# Design review: a nanobody against a Bacteroidota GIY-YIG nuclease family protein

Target sequence: MLSLSAFFFIGIVKYYLYILYSKSLNRYYVGHTKNLSDRLSKHLANHSGFTGKAKDWILVYSEDYPTKQDAYRRERQLKSWKSRLKIEDLIEH

Starting nanobody sequence: QVQLVESGGGLVQAGGSLRLSCAASGSISNFVRMGWYRQAPGKQRELVAAIYSNGYIKYADSVKGRFTLSRDNAKNTVYLQMNSLKPEDTAVYYCNVLLGRNYWGQGTQVTVSS

Modelled complex:
């Protein structure tokens, strides 16, 4: 018999592919995370790396996945496009 | 699971106004984006207006100054006020919520006669 904690954990664990946009940089950032709100807060607080170059990042897209591997595979796929137009088409359509 | 119900579509003369409503059932507190798309016959579906979780609102260039998106958080409802309607605004209007995936309403017809 699964404990209540184990059942609850199994039933709500999701991983996310996400895309941020910065108007000041006119740039997109693609990542994956288990917790969107926590990760966005870290990007806005971080003063180093690519996302540390702006303070106006907003979340403009996400996809949920049952495993981290799936979300990471999707992130790599999007980064492999090397195409702003394909990213914009995904976000808007 | 999120379900979206549109209302407020109909037939209106050019220059008139309509107000579309979209009520969401289920939890949308973690939404990424919500708003309205439209699709005219033979055309691709296009974004009309959207609000992001940080409150930023984006409008299609073709509707700026004529359409206003608003939200009532207490009712899980988003509204599209459409003023100065033109025949080219004729389309099926779809409510959309992006929350890990896209959720769509069934659509409501807006027809603008000259």
């Amino acid at each position: 018999m699964l404990s209540l904690s184990a059942f609850f954990f199994i039933g709500i664990v999701k991983y996310y592919l996400y895309i941020l946009y910065s108007k000041s940089l006119n740039r997109y950032y693609v990542g994956h995370t288990k917790n969107l709100s926590d990760r966005l807060s870290k990007h806005l607080a971080n003063h180093s790396g690519f996302t540390g170059k702006a303070k106006d990042w907003i979340l403009v897209y996400s996809e949920d996945y049952p495993t981290k591997q799936d979300a990471y595979r999707r992130e790599r796929q999007l980064k492999s496009w090397k195409s702003r137009l394909k990213i914009e088409d995904l976000i808007e359509h | 699971q999120v379900q979206l119900v549109e209302s407020g579509g109909g037939l209106v003369q050019a220059g008139g106004s309509l107000r579309l409503s979209c009520a969401a059932s289920g939890s949308i507190s973690n939404f990424v984006r919500m708003g309205w798309y439209r699709q005219a016959p033979g055309k691709q579906r296009e974004l009309v207006a959207a609000i992001y979780s940080n409150g930023y609102i984006k409008y299609a260039d073709s509707v700026k100054g004529r359409f206003t998106l608003s939200r009532d958080n207490a009712k899980n409802t988003v509204y599209l006020q459409m003023n100065s309607l033109k025949p080219e605004d004729t389309a099926v209007y779809y409510c959309n919520v992006l929350l890990g995936r896209n959720y769509w309403g069934q659509g409501t017809q807006v027809t603008v006669s000259s």

The site centered on the target strand from Ile58 to Asp64, which offered hydrophobic side chains and backbone hydrogen-bonding groups. Around it lay target strand residues Tyr16 and Tyr28 and helical residues Leu36, Ser37, Ile91 and Glu92. Numbering is sequential along each chain and follows no antibody scheme.

All structures and binding effects described here were computed, and none was measured. Each candidate was built from and compared with the parent sequence, the best design up to that point.

## Lys58Phe

Binder Lys58, in CDR2, formed a salt bridge with target Glu92. The Lys58Phe candidate was predicted to engage the target less strongly than the parent sequence and was dropped. It had no reliable pose, but losing the charge pair was a plausible cause.

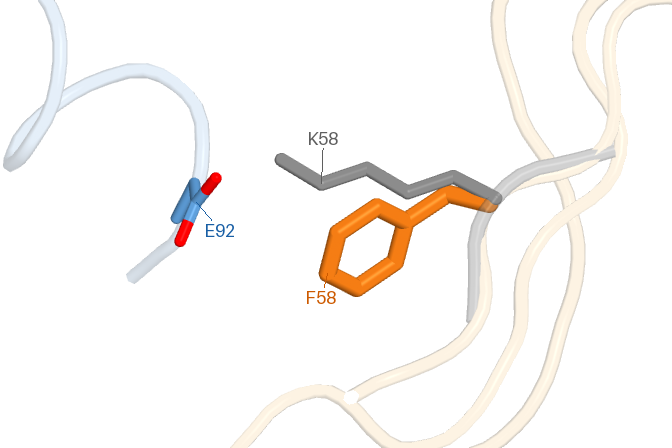
Lys58Phe overlaid on the parent pose, with the old side chain gray, the new one orange and target Glu92 blue. Dashes in these pictures mark polar contacts in a single prediction; the text goes by what most predictions agree on, which may be fewer bonds.

## Tyr52Phe + Leu98Ile + Gly100His

Binder Tyr52, in CDR2, rested against target Val60. In CDR3, Leu98 touched target Tyr61, and the Gly100 backbone hydrogen-bonded to target Ser62 and Asp64. The computed verdict was an impaired binder, which was set aside. Its placement was uncertain, and no single change could be blamed.

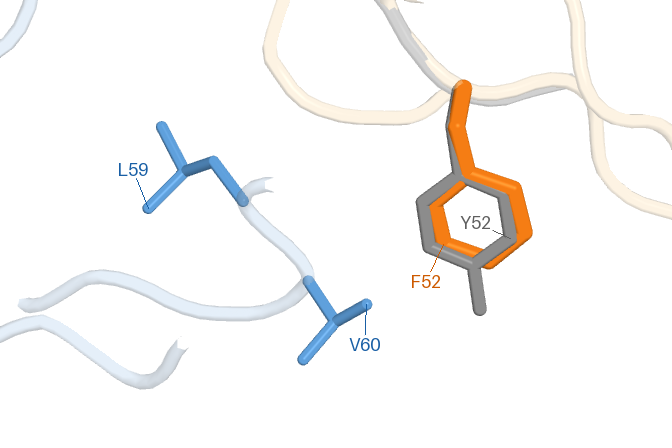
Tyr52Phe overlaid on the parent pose, near target Leu59 and Val60.

## Asn54Val + Gly100Ser

Binder Asn54, in CDR2, lay against target Ile58, while binder Gly100 bonded to the central strand. The pair was predicted to be unfavorable for binding and was not kept. No dependable pose emerged to explain why.

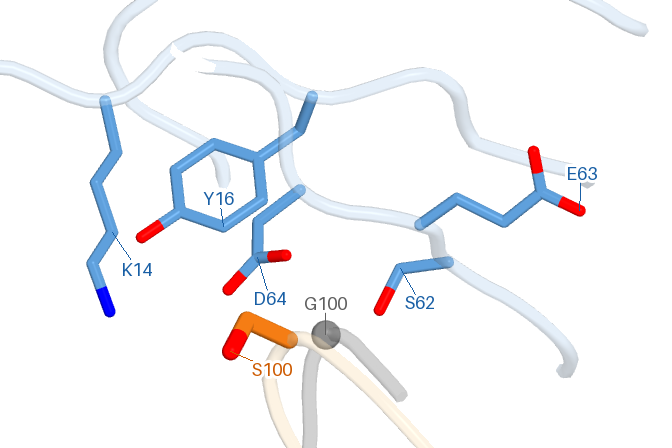
Gly100Ser overlaid on the parent pose, with target Lys14, Tyr16 and Ser62 to Asp64.

## Val32Ile

Binder Val32, in CDR1, contacted target Leu59, Val60 and Tyr61. Assessed computationally, Val32Ile outperformed the parent sequence and replaced it. Ile32 touched only the first two, while binder Tyr37 gained contact with target His93, and binder Arg101 with target Asp64. The benefit may have come from these adjustments elsewhere.

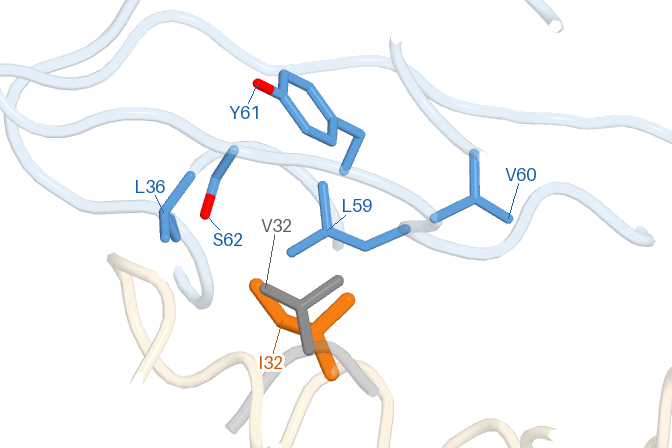
Val32Ile beside target Leu36 and Leu59 to Ser62.

## Leu98Gln

Binder Leu98 leaned on target Tyr61. The Leu98Gln candidate was predicted to bind far less strongly than the parent sequence and was discarded. It could not be placed reliably. In this background, a polar amide may have substituted poorly for leucine against the ring.

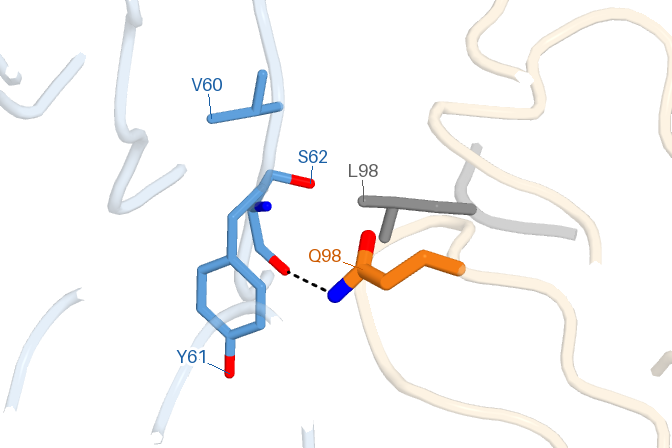
Leu98Gln beside target Val60, Tyr61 and Ser62.

## Gly100Gln

The backbone of binder Gly100 hydrogen-bonded to target Ser62. The predicted verdict on Gly100Gln was impaired binding, so glycine stayed. The pose was unresolved, but an added side chain may have crowded the strand or restricted the loop's shape.

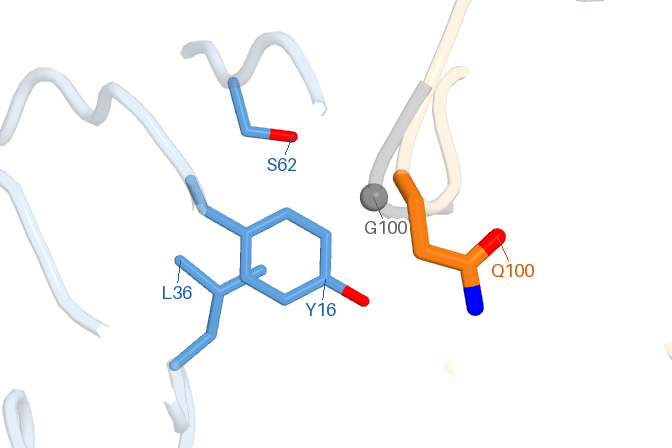
Gly100Gln near target Tyr16, Leu36 and Ser62.

## Leu98Asp

Aspartate replaced binder Leu98, the neighbor of target Tyr61. The change was computed to be strongly unfavorable and was rejected. No trustworthy pose resulted. Burying a carboxylate against an aromatic ring would probably carry a high desolvation cost.

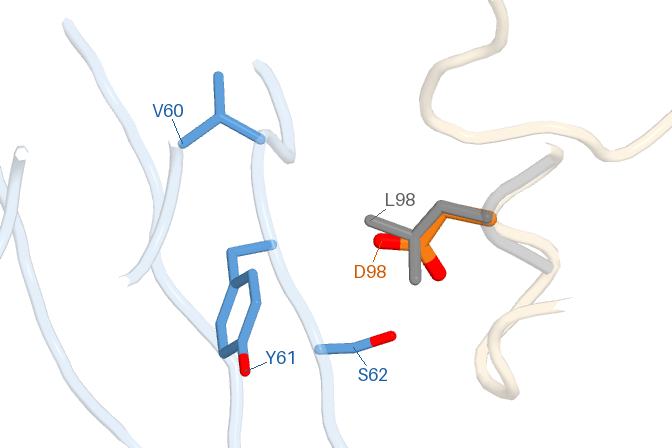
Leu98Asp overlaid on the parent pose, with target Val60, Tyr61 and Ser62.

## Tyr52Trp + Leu98Gln + Gly100Asn

Binder Tyr52 touched target Ile58 and Val60, while binder Leu98 and Gly100 met target Tyr61 and Ser62, respectively. In the modelling, this candidate greatly underperformed the parent sequence and was dropped. Its pose was uncertain. Leu98Gln alone had also fared badly, so little could be learned about the other changes.

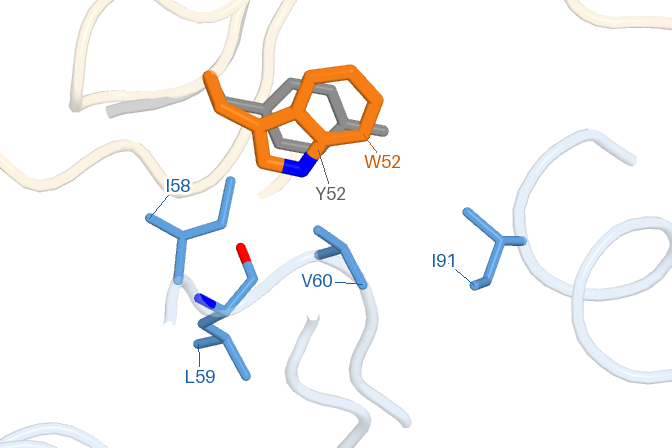
Tyr52Trp near target Ile58, Leu59, Val60 and Ile91.

## Ile32Ala + Leu98Gln

Binder Ile32 sat against target Leu59 and Val60, and binder Leu98 against target Tyr61. This candidate was predicted to engage the target far more strongly than the parent sequence, and both changes were carried forward.

Ala32 touched all three target residues. Gln98 kept the Tyr61 contact and added a hydrogen bond to the target Ser62 backbone. Binder Arg101 gained a salt bridge with target Asp64, and binder Tyr37 moved its hydrogen bond from the backbone of target Ile91 to that of Glu92. Binder Tyr37 and Gln44 lost contact with target His93.

Because Gln98 had fared poorly alongside Ile32, the positions appeared coupled: the smaller alanine may have let the amide reach the strand. Ile32Ala was never tried alone.

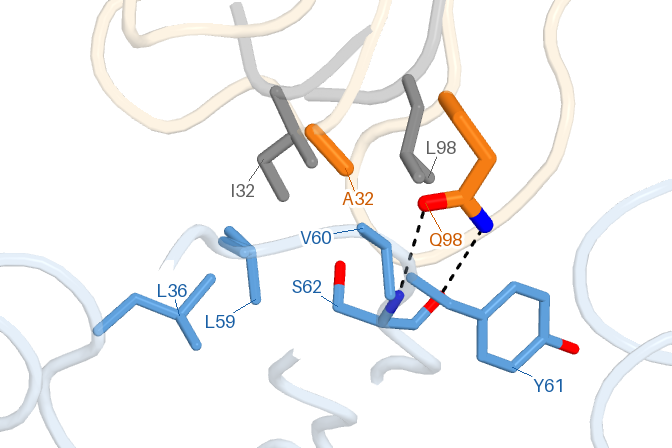
Ile32Ala + Leu98Gln with target Leu36 and Leu59 to Ser62.

## Tyr52Phe

Binder Tyr52 covered target Ile58 and Val60. The computed verdict on Tyr52Phe was a roughly equivalent binder, and tyrosine was retained. Phe52 made the same contacts, suggesting that the ring mattered more than the hydroxyl.

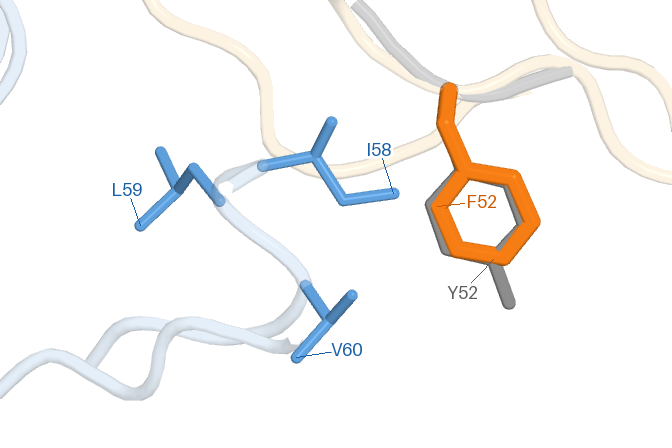
Tyr52Phe beside target Ile58, Leu59 and Val60.

## Phe31Leu

Binder Phe31, in CDR1, only grazed target Leu59. Phe31Leu was predicted to favor binding and entered the parent sequence. Leu31 settled against target Leu36 and Ser37, and binder Gly100 gained a backbone-to-backbone hydrogen bond with target Ser62, although binder Ala32 lost its strand contacts. The branched side chain probably fitted the helix better than the flat ring.

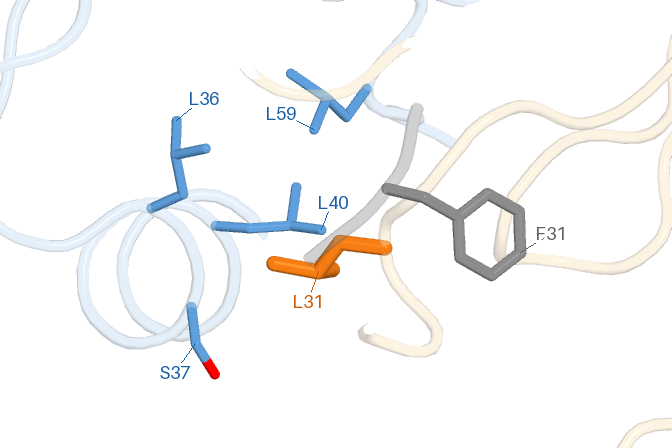
Phe31Leu with target Leu36, Ser37, Leu40 and Leu59.

## Asn54Asp

Binder Asn54 touched target Ile58. On computational assessment, Asn54Asp fell far short of the parent sequence and was discarded. Asp54 kept the contact, while binder Leu47 lost its packing against target Glu92. These small differences hardly explained the drop, though desolvating a charge beside isoleucine may have contributed.

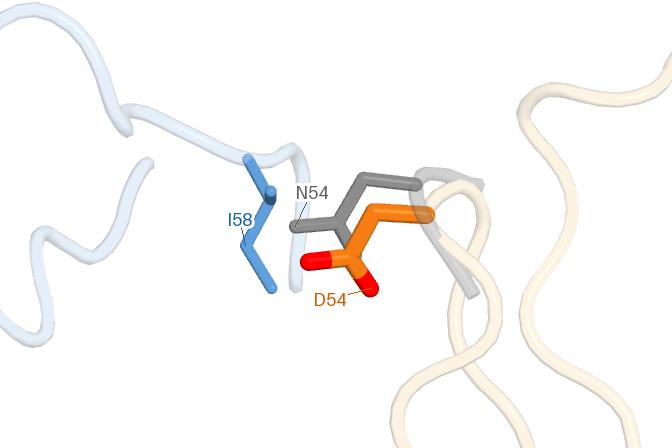
Asn54Asp beside target Ile58.

## Lys58Arg

Binder Lys58 paired with target Glu92. The Lys58Arg candidate was predicted to bind about as strongly as the parent sequence, which stayed unchanged. Arg58 preserved the salt bridge, so either cation seemed to serve.

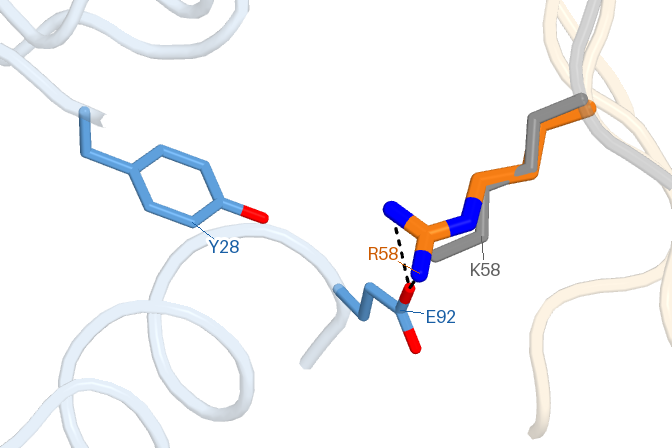
Lys58Arg near target Tyr28 and Glu92.

## Arg33Ser + Lys58Arg + Leu99Tyr

Binder Arg33, in CDR1, hydrogen-bonded to the backbones of target Val60 and Ile91, and binder Lys58 paired with target Glu92. Leu99, in CDR3, merely brushed target Leu36, Leu59 and Ser62. The predicted verdict was an improved binder, and all three changes were kept.

Tyr99 nestled against target Tyr16, Leu36 and Leu59. Ser33 had no persistent contact, and Arg58 hydrogen-bonded to target Tyr28 in place of the salt bridge. In the binder framework, Tyr37 returned its hydrogen bond to target Ile91, Gln44 regained target His93, and Leu47 formed a backbone bond with target Glu92. Binder Gly100 lost its bond to the target Ser62 backbone. Better filling of the hydrophobic patch was a plausible benefit, but this candidate did not isolate it.

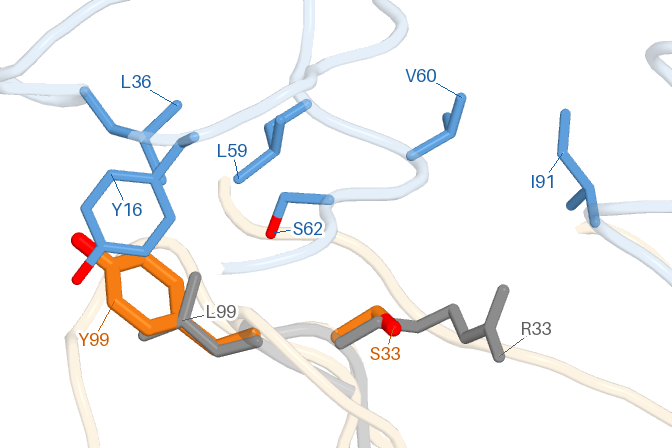
Leu99Tyr and Arg33Ser with target Tyr16, Leu36, Leu59, Val60, Ser62 and Ile91.

## Leu31Ala

Binder Leu31 rested on target Leu36 and Ser37. Leu31Ala was predicted to be highly unfavorable and was not adopted. Ala31 scarcely reached target Leu59, and the pose shifted. Binder Ala32 recovered its strand contacts, but binder Tyr37 and Gln44 lost contacts with target Ile91 to His93. Leucine had probably helped brace the binder's orientation.

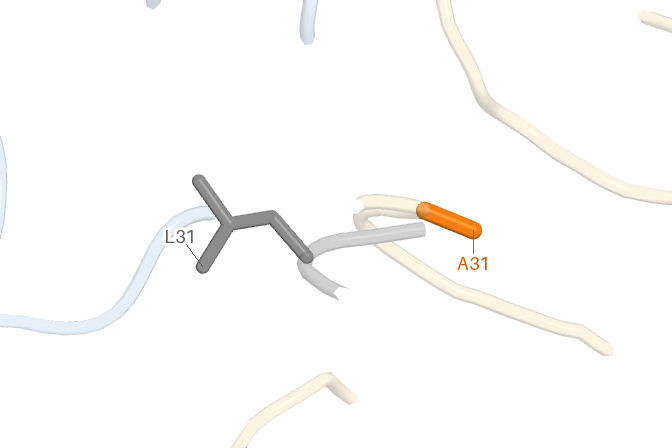
Leu31Ala, with the parent binder overlaid on the new pose and no target residue near enough to draw.

## Tyr99Phe + Gly100Ile

Binder Tyr99 contacted target Tyr16, Leu36 and Leu59, while binder Gly100 bonded to target Ser62 and Asp64. As modelled, the candidate badly underperformed the parent sequence and was dropped. Phe99 lost target Tyr16. Ile100 touched target Tyr16 and Leu36 and kept the Ser62 bond, but not the Asp64 bond. Binder Leu31, Tyr37 and Gln98 also lost packing. Isoleucine may have intruded on the ring's space, although the missing hydroxyl could also have mattered.

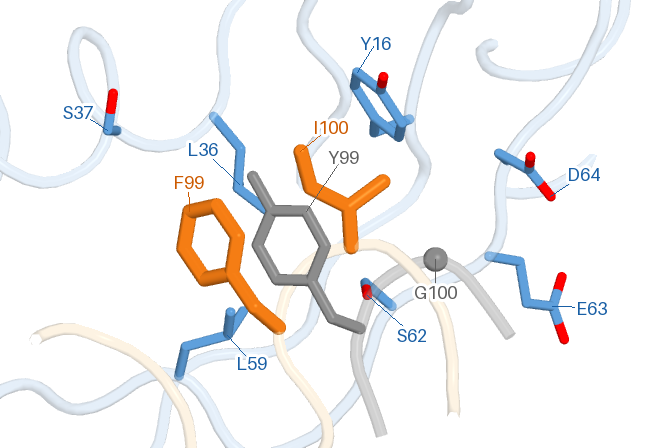
Tyr99Phe + Gly100Ile with target Tyr16, Leu36, Leu59 and Ser62 to Asp64.

## Tyr99Asn

Asparagine replaced binder Tyr99, which spanned target Tyr16, Leu36 and Leu59. The candidate was predicted to engage the target less strongly than the parent sequence and was set aside. Asn99 only skimmed target Leu36, Leu59 and Ser62. Binder Arg101 and Asn102 made new contacts, but target Asp64 lost its salt bridge to binder Arg101 and its backbone bond to binder Gly100. The short amide probably left the patch underfilled.

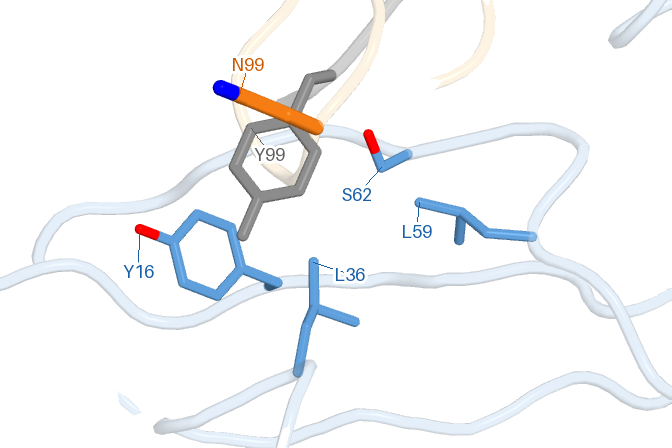
Tyr99Asn near target Tyr16, Leu36, Leu59 and Ser62.

## Tyr99Gln

Glutamine replaced binder Tyr99 on the same patch. The computed verdict was impaired binding, and tyrosine stayed. Gln99 made only glancing contact with target Leu36, Leu59 and Ser62. Binder Arg101 moved away from the like charge of target Lys14 but traded its salt bridge with target Asp64 for simple packing. A longer amide apparently could not replace the ring either.

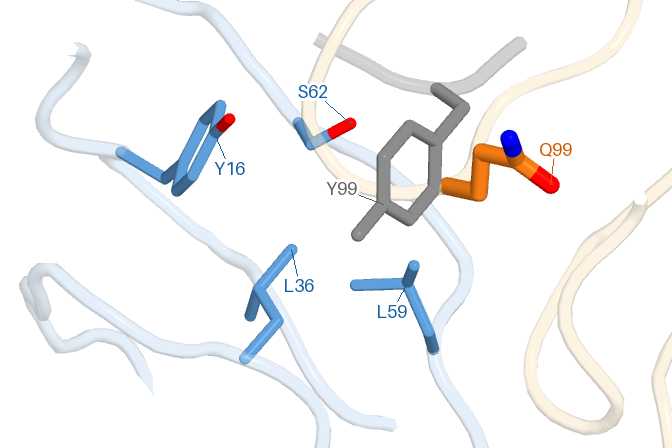
Tyr99Gln near target Tyr16, Leu36, Leu59 and Ser62.

## What the predictions favored

The best design carried Phe31Leu + Val32Ala + Arg33Ser + Lys58Arg + Leu98Gln + Leu99Tyr. It was predicted to bind far better than the starting nanobody, with a confidently modelled interface.

Final sequence: QVQLVESGGGLVQAGGSLRLSCAASGSISNLASMGWYRQAPGKQRELVAAIYSNGYIRYADSVKGRFTLSRDNAKNTVYLQMNSLKPEDTAVYYCNVQYGRNYWGQGTQVTVSS

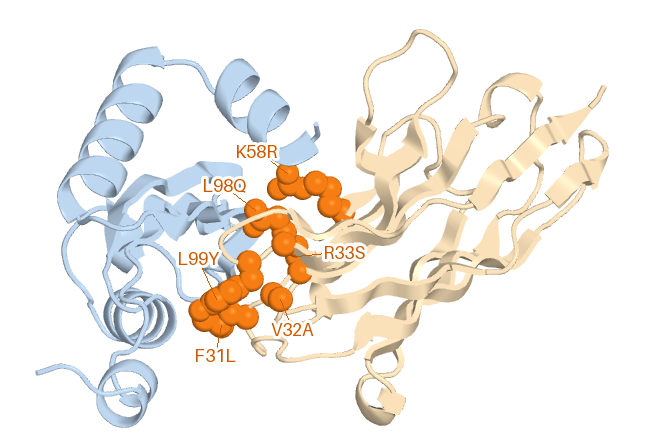
The final complex, with the target pale blue, the binder pale orange and side chains that differ from the start as orange spheres.

The predictions favored hydrophobic coverage around target Leu36, supplied by leucine at binder position 31 and tyrosine at 99. Along target Tyr61 to Asp64, they favored a more polar set of binder contacts: the Gln98 amide, accompanied by a small Ala32, the Gly100 backbone and the Arg101 salt bridge.

Target Ile58 and Val60 accepted either tyrosine or phenylalanine at binder position 52, with neutral Asn54 alongside, and binder position 58 suited lysine or arginine. Binder Tyr56 lay against target Tyr21, Lys23 and Ile58, while framework Tyr37, Gln44 and Leu47 held the target's C-terminus. These four residues and Arg101 were never varied, so their importance was inferred from contacts alone.

In the binder, the predictions argued against aspartate at 54 or 98, phenylalanine at 58, alanine at 31, amides at 99, and Gln98 combined with Ile32. Every candidate that replaced Gly100 also fared worse, although only glutamine was tried there alone.